The target is an EndoU domain-containing protein from the Terrabacteria group, possibly a single domain of it.

Target sequence: MLDKKGMEHILTRHHPNYWDGSVKKTQSFFDSSMSVDDVQSAIGQVMRQNRDTLVQRGSQGMYQIRGNVNGVDYVLGMNRGRVGQFYPESP

The site consists mostly of loops, and the binder is a 117-residue nanobody (VHH).

Starting binder sequence: QLQLVESGGGLVQAGGSLRLSCTASGSTYDMGWFRQGPGKEREFVAVIKRGDGSTYYVDSVKGRFTISRDNAKNTLYLQMNSLKSEDTAVYYCAALRRADGIYQLYWGKGTRVTVSS

The two are predicted to dock like this:
Amino acid sequence: MLDKKGMEHILTRHHPNYWDGSVKKTQSFFDSSMSVDDVQSAIGQVMRQNRDTLVQRGSQGMYQIRGNVNGVDYVLGMNRGRVGQFYPESP
Amino acid sequence: QLQLVESGGGLVQAGGSLRLSCTASGSTYDMGWFRQGPGKEREFVAVIKRGDGSTYYVDSVKGRFTISRDNAKNTLYLQMNSLKSEDTAVYYCAALRRADGIYQLYWGKGTRVTVSS
Repeated sequence: MLDKKGMEHILTRHHPNYWDGSVKKTQSFFDSSMSVDDVQSAIGQVMRQNRDTLVQRGSQGMYQIRGNVNGVDYVLGMNRGRVGQFYPESP
Repeated sequence: QLQLVESGGGLVQAGGSLRLSCTASGSTYDMGWFRQGPGKEREFVAVIKRGDGSTYYVDSVKGRFTISRDNAKNTLYLQMNSLKSEDTAVYYCAALRRADGIYQLYWGKGTRVTVSS
């Protein structure tokens, strides 16, 4: 489940047009041309690429899944059934 | 690789002012200033966004520091007024630049600011 706070967290950390200056040890940023809708669509595509894992793990614990959208690899973080992280992975 | 070179650091008395500069070797997207005090982790100071030019500051510097940029010169500035001893740190320039289909964060080597009482 991706809610408004989850999307805001993702954008303020990883989208160049919404970045608030936050930095973690591993920090990557979406292409600046991605709209909010493009980010949401990419999340959905990564989730579809990992349907078996999502069904098996459900709302249990914290885990990450990975997918490829338009040639870019992404990490999507799940926390008790909610989307909490989404960012591109450096090649 | 993008090169970032900071300048303008030095020794200044409390209440004084300094202007930091950071020159980039090429075009950049968002740019910002971070600092690392003795025994502390690097912390955010200010950012200026490329898109709409909006700025954000850490609360402890609001009203005292001003971030700005000159895109024609690929140069980022930090005007630091009303300096306090807690502003003593190595100041790092940071910039986003597109590489390999995503934006990556690049860092300068830093410039030292020492604020004496």

Numbering is sequential along each chain and follows no antibody scheme. All structures and binding changes are computed predictions, none confirmed by measurement. Each candidate carries substitutions in the binder and is compared with the best design so far, the incumbent, from which it is made. The incumbent stays unless a replacement is stated.

## Candidate 1

D30R+Y103V is predicted to decrease binding. In the incumbent, D30 of CDR1 lies against target W19, while Y103 of CDR3 contacts target P16, F29, D31 and S32. The variant cannot be placed reliably, so its contacts are unknown. Arginine may crowd the tryptophan, and valine probably covers less surface than the tyrosine ring.

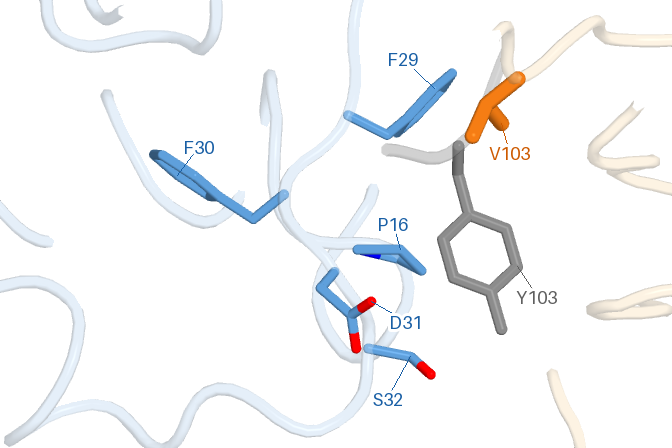
Y103V is shown near target P16, F29, D31 and S32, with the old side chain gray, the new one orange and target residues blue. Here and below, any dashes link polar atoms that lie close in one sampled model; a bond that most other predictions lack is treated as absent in the text.

## Candidate 2

For Y56K+L105G, predicted affinity declines from the incumbent's. Y56, beside CDR2, only grazes target W19 and D20, whereas L105 of CDR3 rests on target W19 and V23. No dependable model of the variant complex emerges. Glycine removes a hydrophobic side chain and may loosen the loop, although the lysine could also contribute.

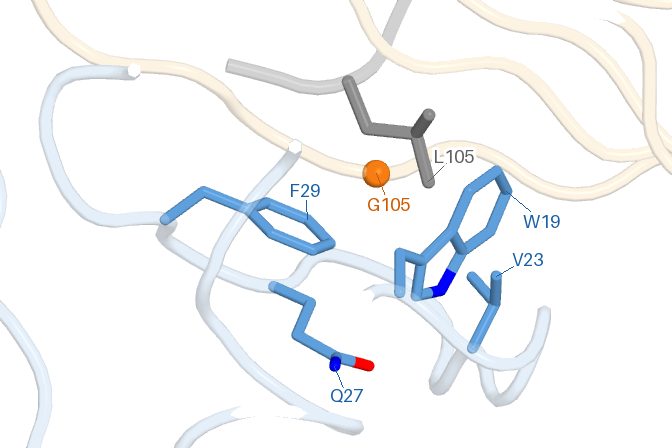
L105G is shown with target W19, V23, Q27 and F29.

## Candidate 3

K49R+Y56H produces much tighter predicted binding. K49 of CDR2 only skims target P16 to W19, but R49 packs against target Y18 and hydrogen-bonds to the backbone of target W19. H56 settles against target D20, as does framework residue F44. Arginine's flat, hydrogen-donating guanidinium plausibly suits this aromatic loop, though neither substitution is tested alone. Both are carried forward in the new incumbent.

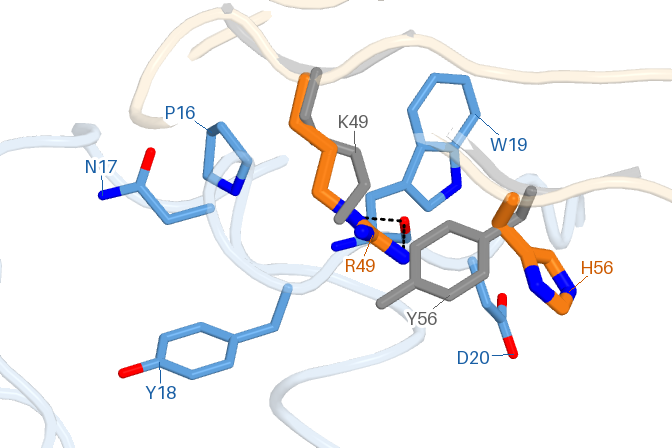
K49R+Y56H is shown along target P16 to D20.

## Candidate 4

Once D30T+M31A is made, the binder is expected to grip the target more tightly. D30 lies against target P16 and W19; T30 keeps the tryptophan contact and hydrogen-bonds to the proline's backbone. A hydroxyl can donate to a carbonyl where a carboxylate cannot, which may explain the gain. Neither M31 nor A31 touches the target steadily, but an indirect contribution remains possible. This candidate becomes the incumbent.

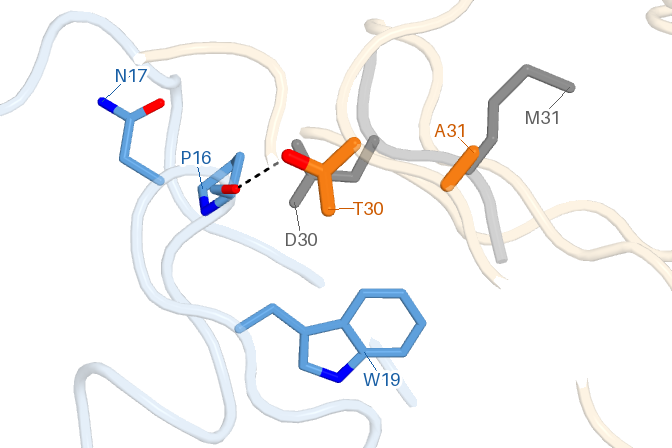
D30T+M31A is shown with target P16, N17 and W19.

## Candidate 5

As a variant of the incumbent, Y29T+R49F is predicted to be a much weaker binder. Y29 of CDR1 contacts target P16 and S32 and hydrogen-bonds to target N17, a reach that threonine probably lacks. Phenylalanine has no side-chain donor to replace the bond from R49 to the target W19 backbone. The variant's placement is uncertain, so both explanations are inferences.

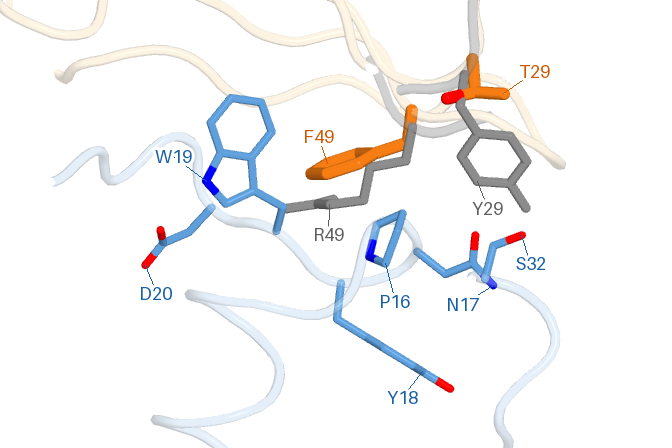
Y29T+R49F is shown with target P16 to D20 and S32.

## Candidate 6

Given R49G+Y103R, computed binding drops sharply. No trustworthy pose is obtained. Glycine deletes the side chain that meets target Y18 and W19, and arginine puts a flexible, charged group where Y103 covers target P16 and F29. The pair probably weakens two separate parts of the interface.

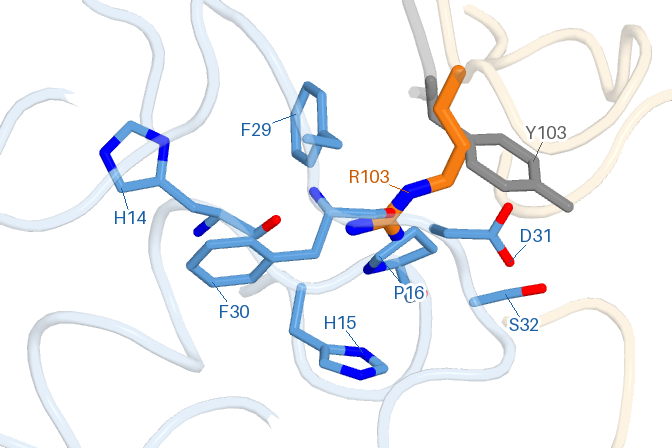
Y103R, with the variant laid onto the earlier design's pose, is shown near target P16, F29, D31 and S32.

## Candidate 7

The predicted change for L96I+Y103N is a decrease in binding. At the base of CDR3, I96 retains leucine's contacts with target P16, W19 and F29. N103 still touches target P16 and F29 and bonds to the target F30 backbone, but loses tyrosine's contacts with target D31 and S32 and its backbone pairing with target F29. Binder Y29 also switches its hydrogen bond from target N17 to S32. The new bonds apparently do not offset the losses.

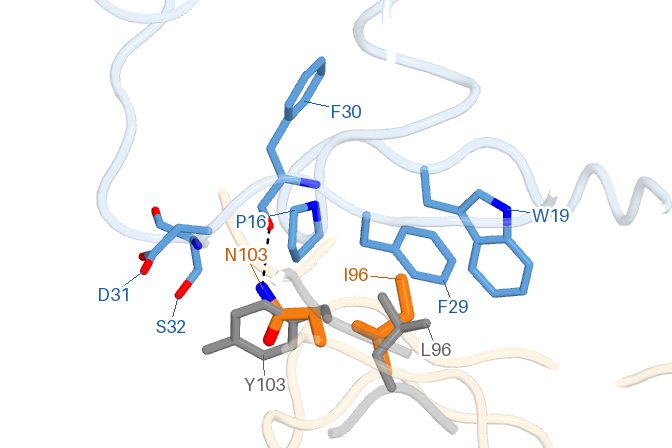
L96I+Y103N is shown with target P16, W19 and F29 to S32.

## Candidate 8

With Y29T+L96F, modelled affinity falls far below the incumbent's. L96 sits among target P16, W19 and F29, where phenylalanine may be too bulky, and threonine again removes the ring that spans target P16 and S32. Without a reliable structure of the variant complex, neither explanation can be checked.

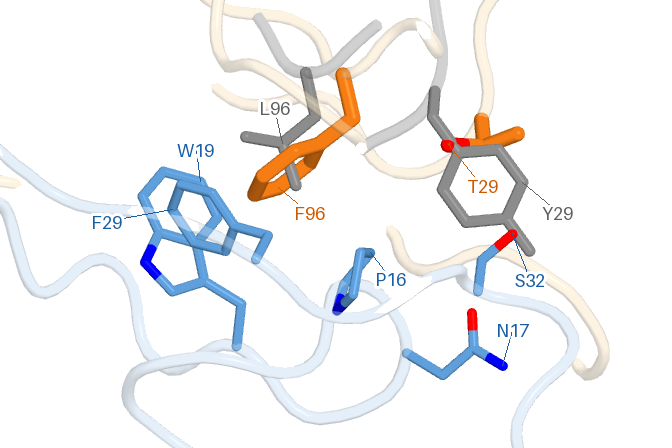
Y29T+L96F is shown with target P16, N17, W19, F29 and S32.

## Candidate 9

T30N+Q104P yields much weaker predicted binding. In the incumbent, T30 bonds to the target P16 backbone and Q104 of CDR3 bonds to target S90; the variant's contacts are unresolved. Proline removes the glutamine amide and may distort the backbone next to binder Y103, while asparagine may fit less well beside target W19.

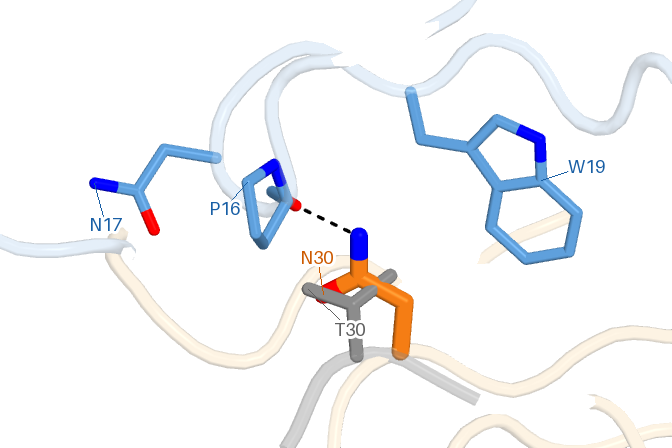
T30N is shown with target P16, N17 and W19.

## Candidate 10

After L96V+L105I, the binder is expected to hold the target far more loosely. V96 keeps the same partners as leucine, and I105 stays on target W19 while trading target V23 for F29. Hydrogen bonds around CDR1 rearrange, and framework residues F44 and V47 lose target D20 and W19, respectively. The β-branched side chains may alter how the binder seats, but the contacts do not fully explain so large a loss.

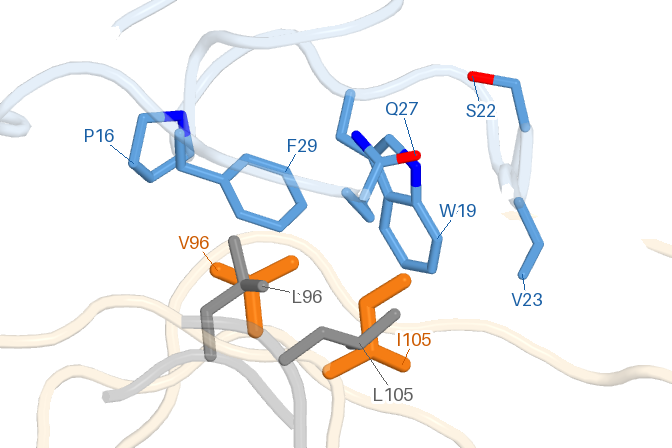
L96V+L105I is shown with target P16, W19, V23 and F29.

## Candidate 11

The T30N+G51N variant is modelled as a much weaker binder. N30 preserves the bond to the target P16 backbone but leaves target W19. In CDR2, N51 packs against target N17, which glycine hardly reaches. Meanwhile, binder R49 loses its packing with target Y18, and L96 with target W19. Poorer coverage of these aromatic residues may outweigh the added contact.

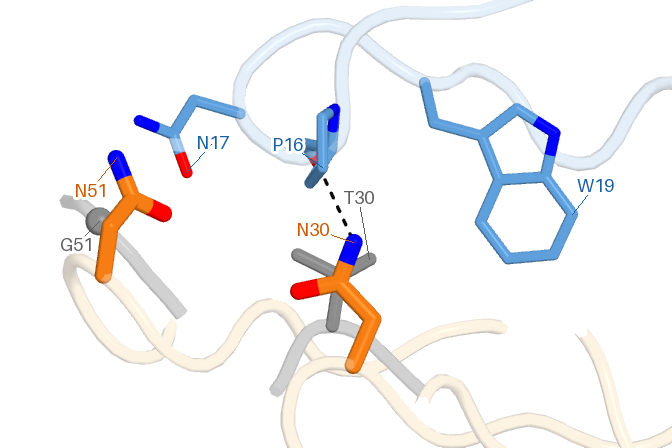
T30N+G51N is shown with target P16, N17 and W19.

## Candidate 12

Given I102E+Y103H, predicted binding falls steeply. I102 of CDR3 lies against target P88 and S90, whereas E102 merely brushes target S90 and P91. H103 retains target P16, F29 and S32 but loses target D31 and the backbone pairing with target F29. Glutamate is probably a poor replacement for nonpolar packing, and the smaller ring may anchor the loop less well.

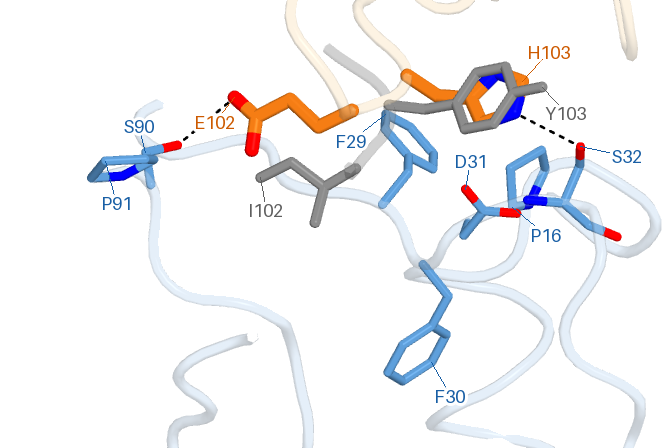
I102E+Y103H is shown with target P16, F29 to S32, S90 and P91.

## Candidate 13

For T30N+H56Y, the computed change is a large decrease in binding. N30 keeps threonine's partners, and the restored Y56 contacts target D20 as histidine does, so local contacts do not explain the result. The losses appear in CDR3, which gives up target P88 and P91 and the backbone pairing with target F29. Candidates 9, 11 and 13 all fare badly with T30N, casting suspicion on it without isolating it.

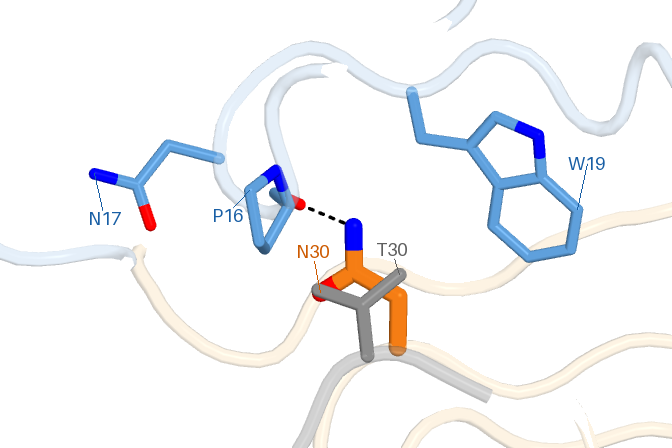
T30N is shown beside target P16, N17 and W19.

## Candidate 14

With D100S+Q104L, predicted affinity improves over the incumbent's. Both CDR3 positions nevertheless lose contact: S100 only grazes target P91, against which D100 rests, and L104 gives up the hydrogen bond to target S90 for glancing contact with target Q27, S28 and S90. The contacts do not account for the gain, although a lower cost of shedding water is one possibility. Both substitutions pass into the new incumbent.

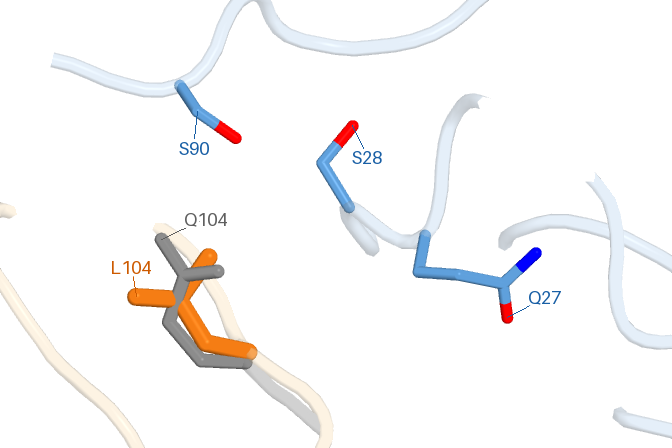
Q104L is shown with target Q27, S28 and S90.

## Candidate 15

Y103F+L105I leaves predicted binding essentially unaltered. F103 keeps the ring contacts and the backbone pairing with target F29, losing only the hydrogen bond to target S32. I105 retains target W19 but not Q27, which L105 now touches. The ring at binder position 103 thus seems more important than its hydroxyl. Tolerance of L105I here also points toward L96V as the liability in candidate 10, although the backgrounds differ. Neither substitution is kept.

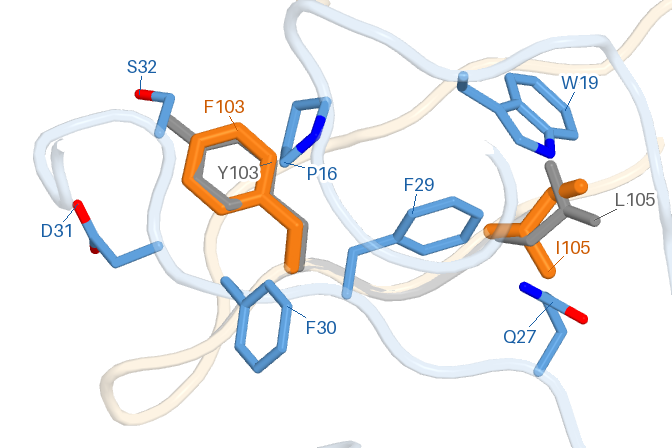
Y103F+L105I is shown with target P16, W19, Q27, F29 and S32.

## Candidate 16

Once Y103W+L105Q is made, the modelled grip on the target is far looser. The variant has no well-defined placement. Tryptophan may be too large for the space Y103 fills beside target P16 and F29, and glutamine brings a polar amide to the spot where L105 covers target W19. Either could be responsible.

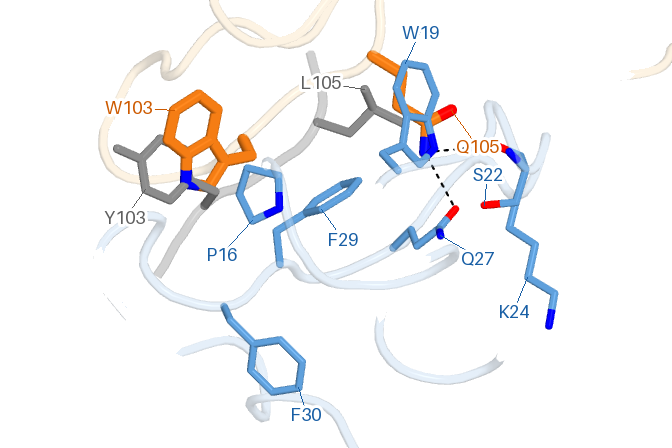
Y103W+L105Q is shown with target P16, W19, Q27 and F29.

## Candidate 17

The R49Y+G51I variant is predicted to bind about as well as the incumbent. Y49 reproduces arginine's contact with target Y18 and its bond to the target W19 backbone, and both new residues pack against target N17. These gains may be offset as binder F44 and H56 leave target D20 and L96 leaves target W19. Positive charge at binder position 49 appears dispensable in this pairing. The incumbent is retained.

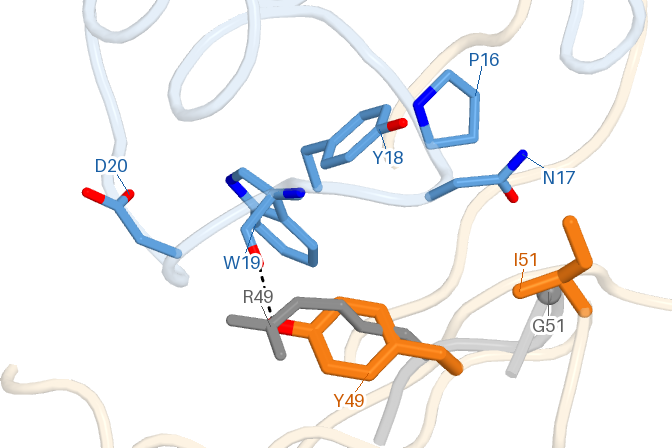
R49Y+G51I is shown along target P16 to D20.

## Candidate 18

Given L96P+R98I, predicted binding drops. P96 keeps target F29 but loses target P16 and W19. R98 of CDR3 forms a salt bridge with target D31, whereas I98 has no stable partner. Binder Y29 also disengages, and new contacts from binder T30, R50 and I102 apparently do not compensate. Lost packing and lost charge pairing may both contribute.

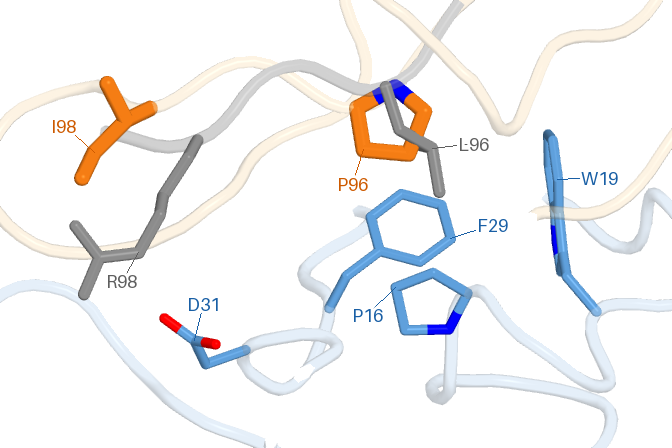
L96P+R98I is shown with target P16, W19, F29 and D31.

## Final design and target preferences

The best design overall is candidate 14, which carries D30T+M31A+K49R+Y56H+D100S+Q104L and is predicted to bind far better than the start.

Final binder sequence: QLQLVESGGGLVQAGGSLRLSCTASGSTYTAGWFRQGPGKEREFVAVIRRGDGSTHYVDSVKGRFTISRDNAKNTLYLQMNSLKSEDTAVYYCAALRRASGIYLLYWGKGTRVTVSS

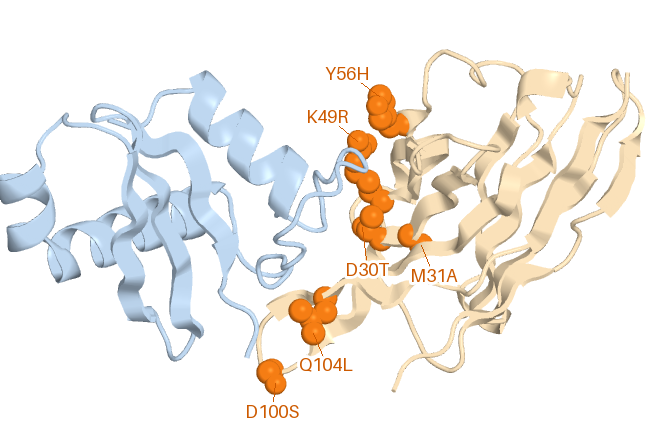
The final complex is shown with the target pale blue, the binder pale orange and the side chains that differ from the start as orange spheres.

Because substitutions come in pairs, preferences at single positions are inferred. The predictions favor close nonpolar coverage of target P16, W19 and F29, using leucine at binder position 96, leucine or possibly isoleucine at 105, and tyrosine or phenylalanine at 103, whose backbone pairs with target F29. Framework residues F34, F44, V47 and W107 extend this surface along the target loop from W19 to V23.

Around that core, they favor binder Y29 against target P16, N17 and S32, a compact hydrogen-bond donor such as T30, and arginine or possibly tyrosine at 49 to reach the target W19 backbone. Binder H56 meets target D20, R98 pairs with target D31, and hydrophobic I102 covers target P88. Positions 100 and 104 appear to need no firm contact.

The predictions disfavor binders that shorten Y29, put asparagine or arginine at 30, reshape L96, remove the charge at 98 or add a negative one at 102, replace the six-membered ring at 103, or place glycine or glutamine at 105.